Side-chain edits at the interface of a nanobody and a DUF1330 protein

The target is a DUF1330 domain-containing protein from Pseudomonadota. The site of interest spans a helical stretch and neighbouring strands, mixing charged and hydrophobic side chains.

Target sequence: MSPPRCYMIIIARLGDRQRFLDGYARAVPPLVEKFGGRYVIRGSGGRFLEGGWCDNPSALVSEWPSKAAALAFWNSPEYAEAKKLREGAGDFQVLLIEAA

Starting nanobody (VHH) sequence: EVQLVESGGGLVQAGGSLRLFCAASGFTFKNYPIAWLRQAPGKRREWVADIGSLGSTLYADSVKDRFTISRDNAKNTVSLQMNSLKPEDTAIYFCARVHDDWWFYNLFRVSAYAYWGQGTQVTVSS

This is the structural model for those sequences.
Amino acid sequence: MSPPRCYMIIIARLGDRQRFLDGYARAVPPLVEKFGGRYVIRGSGGRFLEGGWCDNPSALVSEWPSKAAALAFWNSPEYAEAKKLREGAGDFQVLLIEAA
Amino acid sequence: EVQLVESGGGLVQAGGSLRLFCAASGFTFKNYPIAWLRQAPGKRREWVADIGSLGSTLYADSVKDRFTISRDNAKNTVSLQMNSLKPEDTAIYFCARVHDDWWFYNLFRVSAYAYWGQGTQVTVSS
């Protein structure tokens, strides 16, 4: 039996979209692939229907074969370096959750 | 009409250098990442390097520290300086522009690119 799939959900309020796209959005997908993940949503122009935190949120959702794989990516030195590329580009909330 | 035209290819001895150019037209050049990809005989097309709209660069491990990608937004050009060339670098080199919604793609993958030049041949002899 395979472990449950795990999802990393990033909701972002981007202040500087061009900076985010040029840096983080280009640099991180190779790391996601290296650690066994894949993006299932890369969206912009979202809308909170209730409990809105910001106007026009963006979302990144990646799927992982396990929680362990997702945390290996998140805690990697490579991701720590790439994560710096989103400093000053917006505010981010990141949720890791296992599927049922 | 999106157009990309490569130039600067040729025959060079191993250890030599070559500079490729890509002239772009038909789109707002400064807003898009641009890449160089290559296809060796009998091989799949592979990503070599890309440069973001704000000038940040990424390179394939096989060319890192030997190749330098750069862009000139005033002239709508991208160049690839190739130093310390090896016979393994022999390929047709393509300049490519990403899809309009490129943030949905991994730029390492050929599927990220919607528009291609016809390519320029680089041949590195022993």

Numbering is sequential along each chain and follows no antibody scheme. All structures and outcomes here are computed, not measured. Each trial edits the nanobody and is compared with the best design so far, initially the starting design.

The first trial, G52K in CDR2, is inferior by the score. The glycine only grazes target D22 and R26, and the lysine variant cannot be placed confidently on the target. A long cationic side chain may fit poorly beside R26.

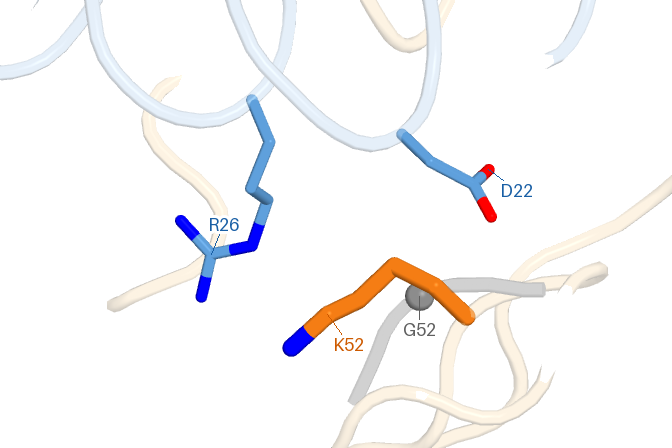
G52K near target D22 and R26, with the old side chain in gray, the new one in orange and target residues in blue. Each close-up shows one of several predicted models, with close polar atoms joined by dashes; a bond that most other predictions lack is treated as absent in the text.

W102V in CDR3 is predicted to bind more weakly. The tryptophan rests against target L21 and R26, whereas valine yields no reliable complex, perhaps because it cannot cover that surface.

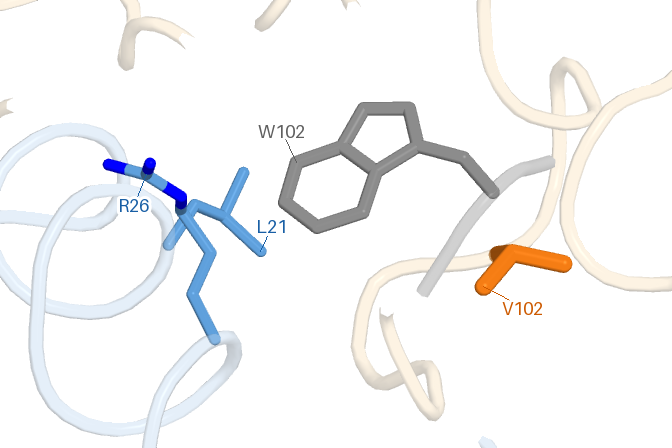
W102V with target L21 and R26.

The CDR2 pair I51K/L54Q is inferior by the score. Binder I51 hardly reaches target R26, while binder L54 lies against target Q18 and D22 and hydrogen-bonds to D22 through its backbone. The variant's placement is uncertain, and the two effects cannot be separated.

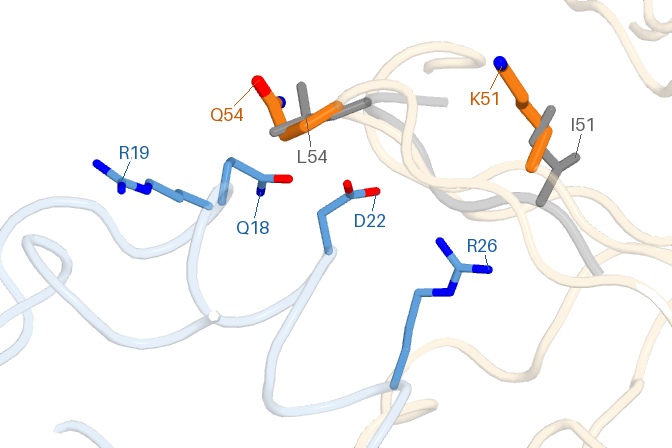
I51K/L54Q with target Q18, R19, D22 and R26.

With S53H/T57Y, also in CDR2, the nanobody is predicted to bind more weakly. The serine hydrogen-bonds to target Q18 and, through its backbone, to D22, while the threonine only brushes target R26. No dependable complex emerges, and either larger side chain could be responsible.

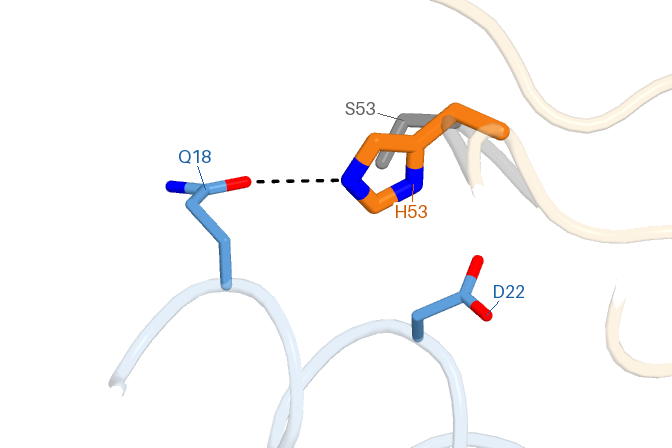
S53H with target Q18 and D22.

L58E in CDR2 is far superior by the score and is carried forward. Leucine lies against target R26 and A27, whereas glutamate scarcely meets R26. Elsewhere, binder F104 gains contact with target F20, Y24 and A25 but loses its backbone hydrogen bond to target R42, and binder P33 eases away from R26. The benefit may come from this reseating of F104 or from negative charge near R26, although the glutamate forms no salt bridge.

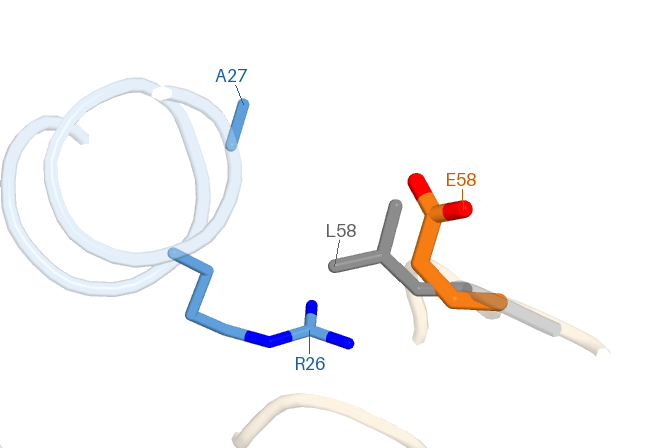
L58E with target R26 and A27.

L54E/F108K, spanning CDR2 and CDR3, is predicted to bind more weakly. Glutamate gives up leucine's packing with target Q18 and R19 and brings a like charge beside D22. Lysine loses phenylalanine's contact with target P30. Binder F104 also sheds its newly gained contacts, and a new salt bridge from binder D101 to target R42 apparently fails to compensate. Either edit could account for the decline.

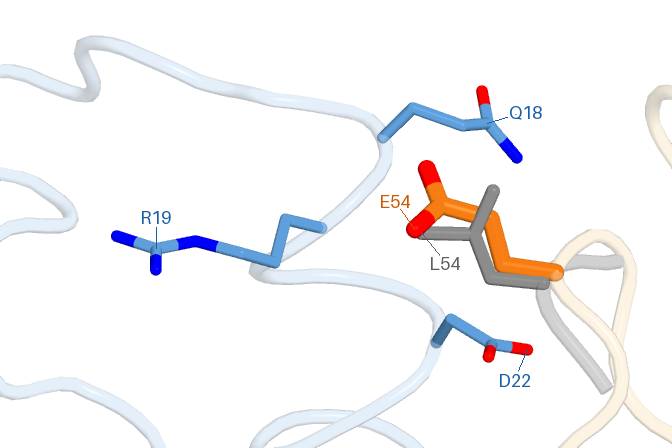
L54E with target Q18, R19 and D22.

P33W/F104I, in CDR1 and CDR3, is inferior by the score. Where proline only skims target R26, tryptophan meets L21, D22 and R26 and hydrogen-bonds to D22. Isoleucine, however, reaches just target R42 and G43, whereas phenylalanine sits among F20, Y24, A25, P29, Y39, R42 and L60. Vacating this largely hydrophobic pocket plausibly outweighs the gains, though neither edit is tested alone.

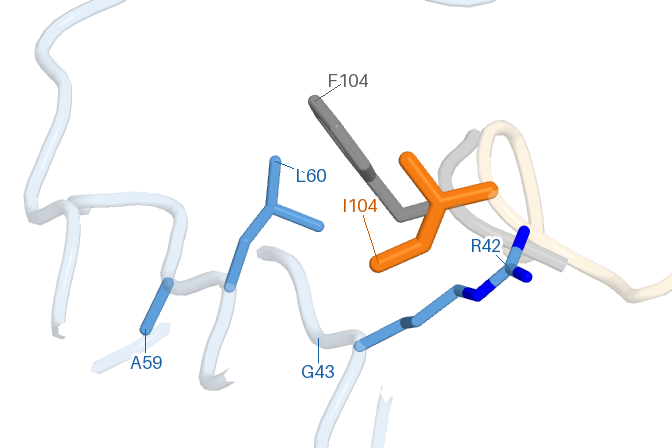
F104I with target R42, G43, A59 and L60, the old binder overlaid on the new pose.

N31E/W102Y, in CDR1 and CDR3, is predicted to bind more tightly, and both edits join L58E in the best design so far. Position 31 only grazes target Q18 before and after. Tyrosine keeps tryptophan's contact with target L21 but leaves R26. Binder W103 gains contact with target G43 and a hydrogen bond to the backbone of target A59, while binder F104 recovers its backbone bond to target R42. CDR3 may settle better, but this trial cannot apportion the credit.

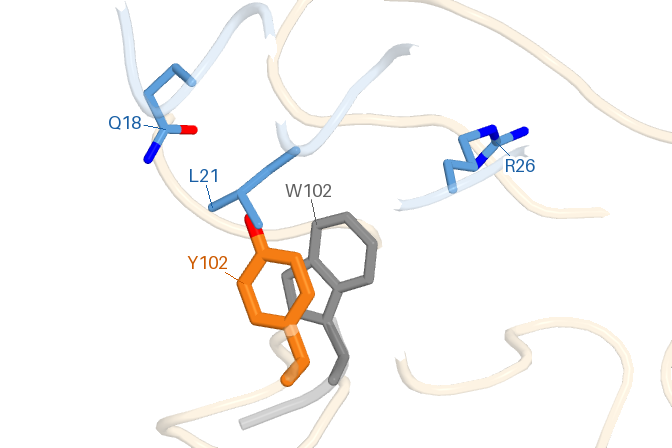
W102Y with target Q18, L21 and R26.

D50W in CDR2 is far inferior by the score. The aspartate forms a salt bridge with target R26, and with tryptophan no convincing binding mode remains. Lost charge and added bulk may both contribute.

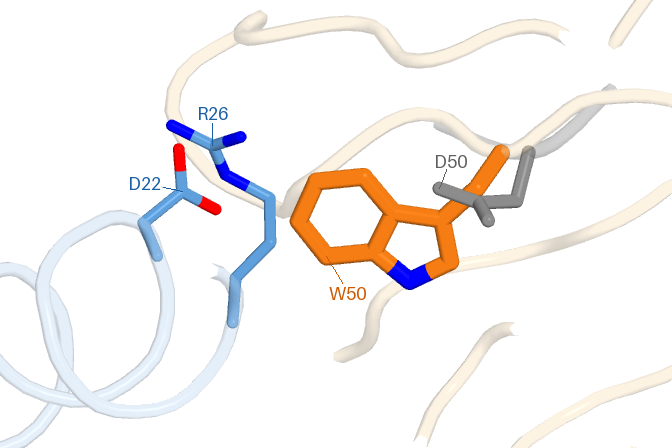
D50W with target D22 and R26.

The CDR2 pair S56K/E58Q is predicted to bind more weakly. Serine's hydrogen bonds to target D22 and R26 give way to a backbone bond from lysine to R26, while position 58 stays peripheral. Both edits make the binder more positive near this arginine, which may be unfavorable.

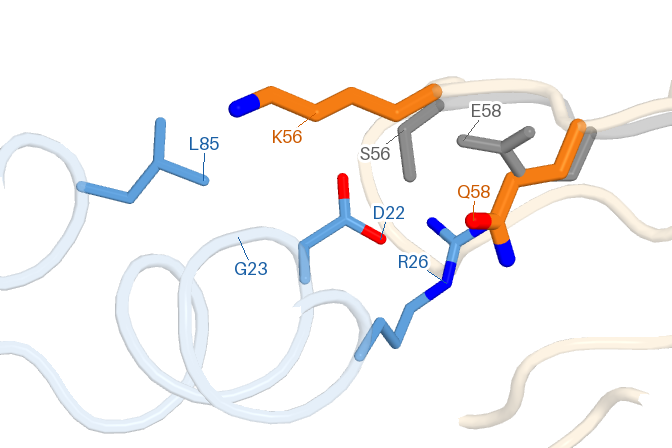
S56K/E58Q with target D22, G23, R26 and L85.

By the score, Y102L is far inferior. Leucine loses tyrosine's packing against target L21 and only brushes R42, and binder Y105 no longer rests on that arginine. Together with the valine result, this suggests that position 102 needs an aromatic ring, not merely a hydrophobic group.

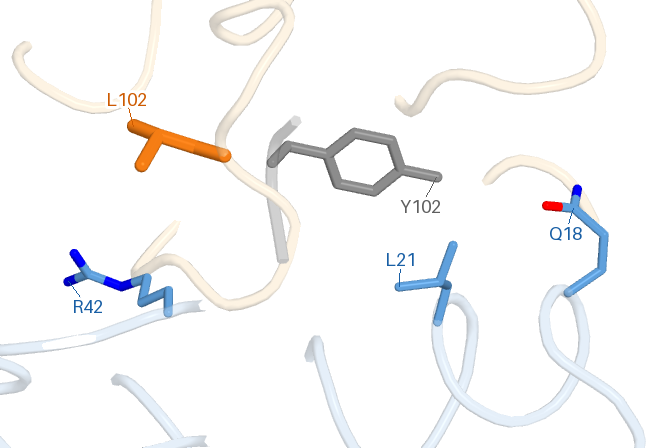
Y102L with target Q18, L21 and R42.

F104Y is predicted to bind more weakly. Tyrosine retains contact with target Y39 and L60 but loses F20, Y24, A25, V28 and P29, along with the backbone bond to R42. The pocket probably accommodates the extra hydroxyl poorly, since a buried polar group needs both space and a partner.

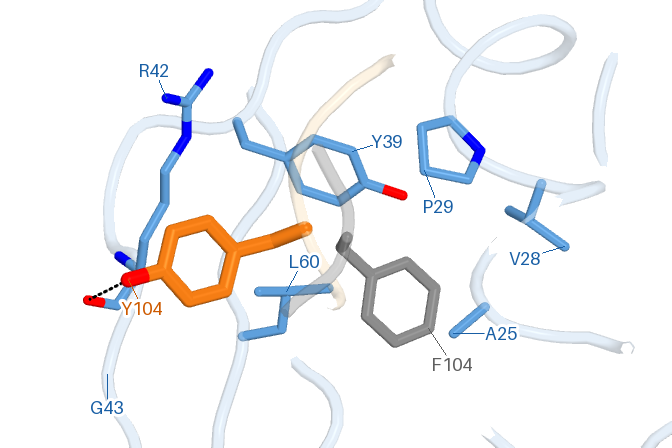
F104Y with target A25, V28, P29, Y39, R42, G43 and L60.

D50S/F104Y is far inferior by the score. It replaces both the salt-bridge partner of target R26 and the pocket phenylalanine, and the complex cannot be modelled with confidence. Because F104Y alone is less damaging, the further loss points to D50S. Serine is small, so missing charge is a likelier cause than crowding.

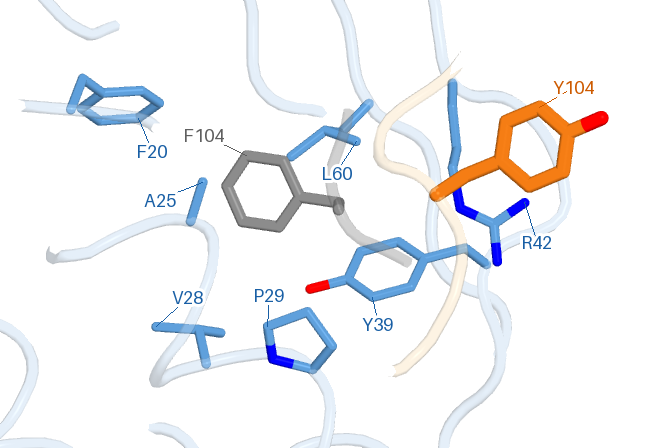
F104Y with target F20, A25, V28, P29, Y39, R42 and L60, the variant overlaid on the earlier design's pose.

With S53N in CDR2, the nanobody is predicted to bind more tightly, and the edit is kept. Asparagine preserves serine's hydrogen bonds to target Q18 and D22, adds a bond to the Q18 backbone and rests against D22. These additions seem to outweigh the contacts that binder W103 loses with target L14 and A59.

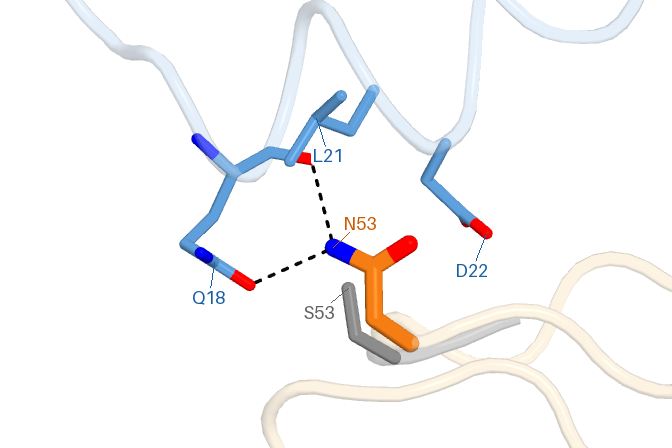
S53N with target Q18, L21 and D22.

F104T is inferior by the score. Threonine touches target Y39, R42 and L60 and hydrogen-bonds to R42, but loses phenylalanine's contacts with F20, Y24, A25, V28 and P29. It appears too short to reach the pocket's helical wall.

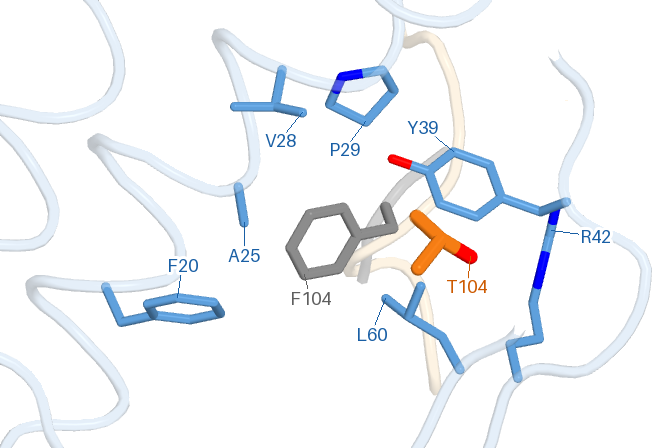
F104T with target F20, A25, V28, P29, Y39, R42 and L60.

The reversion Y102W is predicted to bind more weakly. Tryptophan keeps contact with target L21 and regains R26, but binder W103 loses target F20, G43 and S58. This isolates an advantage for tyrosine, possibly because its smaller ring lets W103 seat more fully.

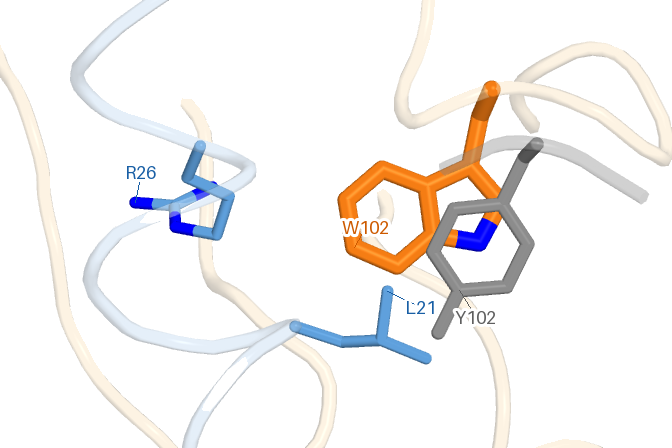
Y102W with target L21 and R26.

The best design overall is N31E/S53N/L58E/W102Y. It is far superior to the start by the score, and its interface is predicted with confidence.

Final sequence: EVQLVESGGGLVQAGGSLRLFCAASGFTFKEYPIAWLRQAPGKRREWVADIGNLGSTEYADSVKDRFTISRDNAKNTVSLQMNSLKPEDTAIYFCARVHDDYWFYNLFRVSAYAYWGQGTQVTVSS

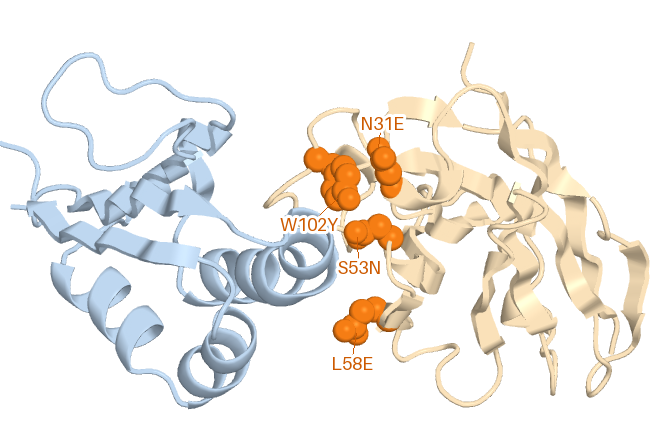
The final complex, with the target in pale blue, the binder in pale orange and side chains that differ from the start as orange spheres.

Against this target, the predictions favor an aromatic CDR3 beside a largely polar CDR2. In CDR3, they favor phenylalanine at 104 for the pocket between helix and strands, and tyrosine at 102 against target L21. Binder W103 packs broadly alongside them, F108 covers target P30, and binder N106 and R109 engage target E33, although none of these is tested individually.

In CDR2, the predictions favor aspartate at 50 to pair with target R26, glutamate nearby at 58, and asparagine at 53 to bond with target Q18. Support for leucine at 54 and serine at 56 comes only from paired edits, and glutamate at 31 in CDR1 has no demonstrated benefit of its own. The predictions disfavor removing the charge at 50, aliphatic side chains at 102, and smaller or hydroxyl-bearing ones at 104. More tentatively, they also disfavor positive charge near target R26 and negative charge beside target D22.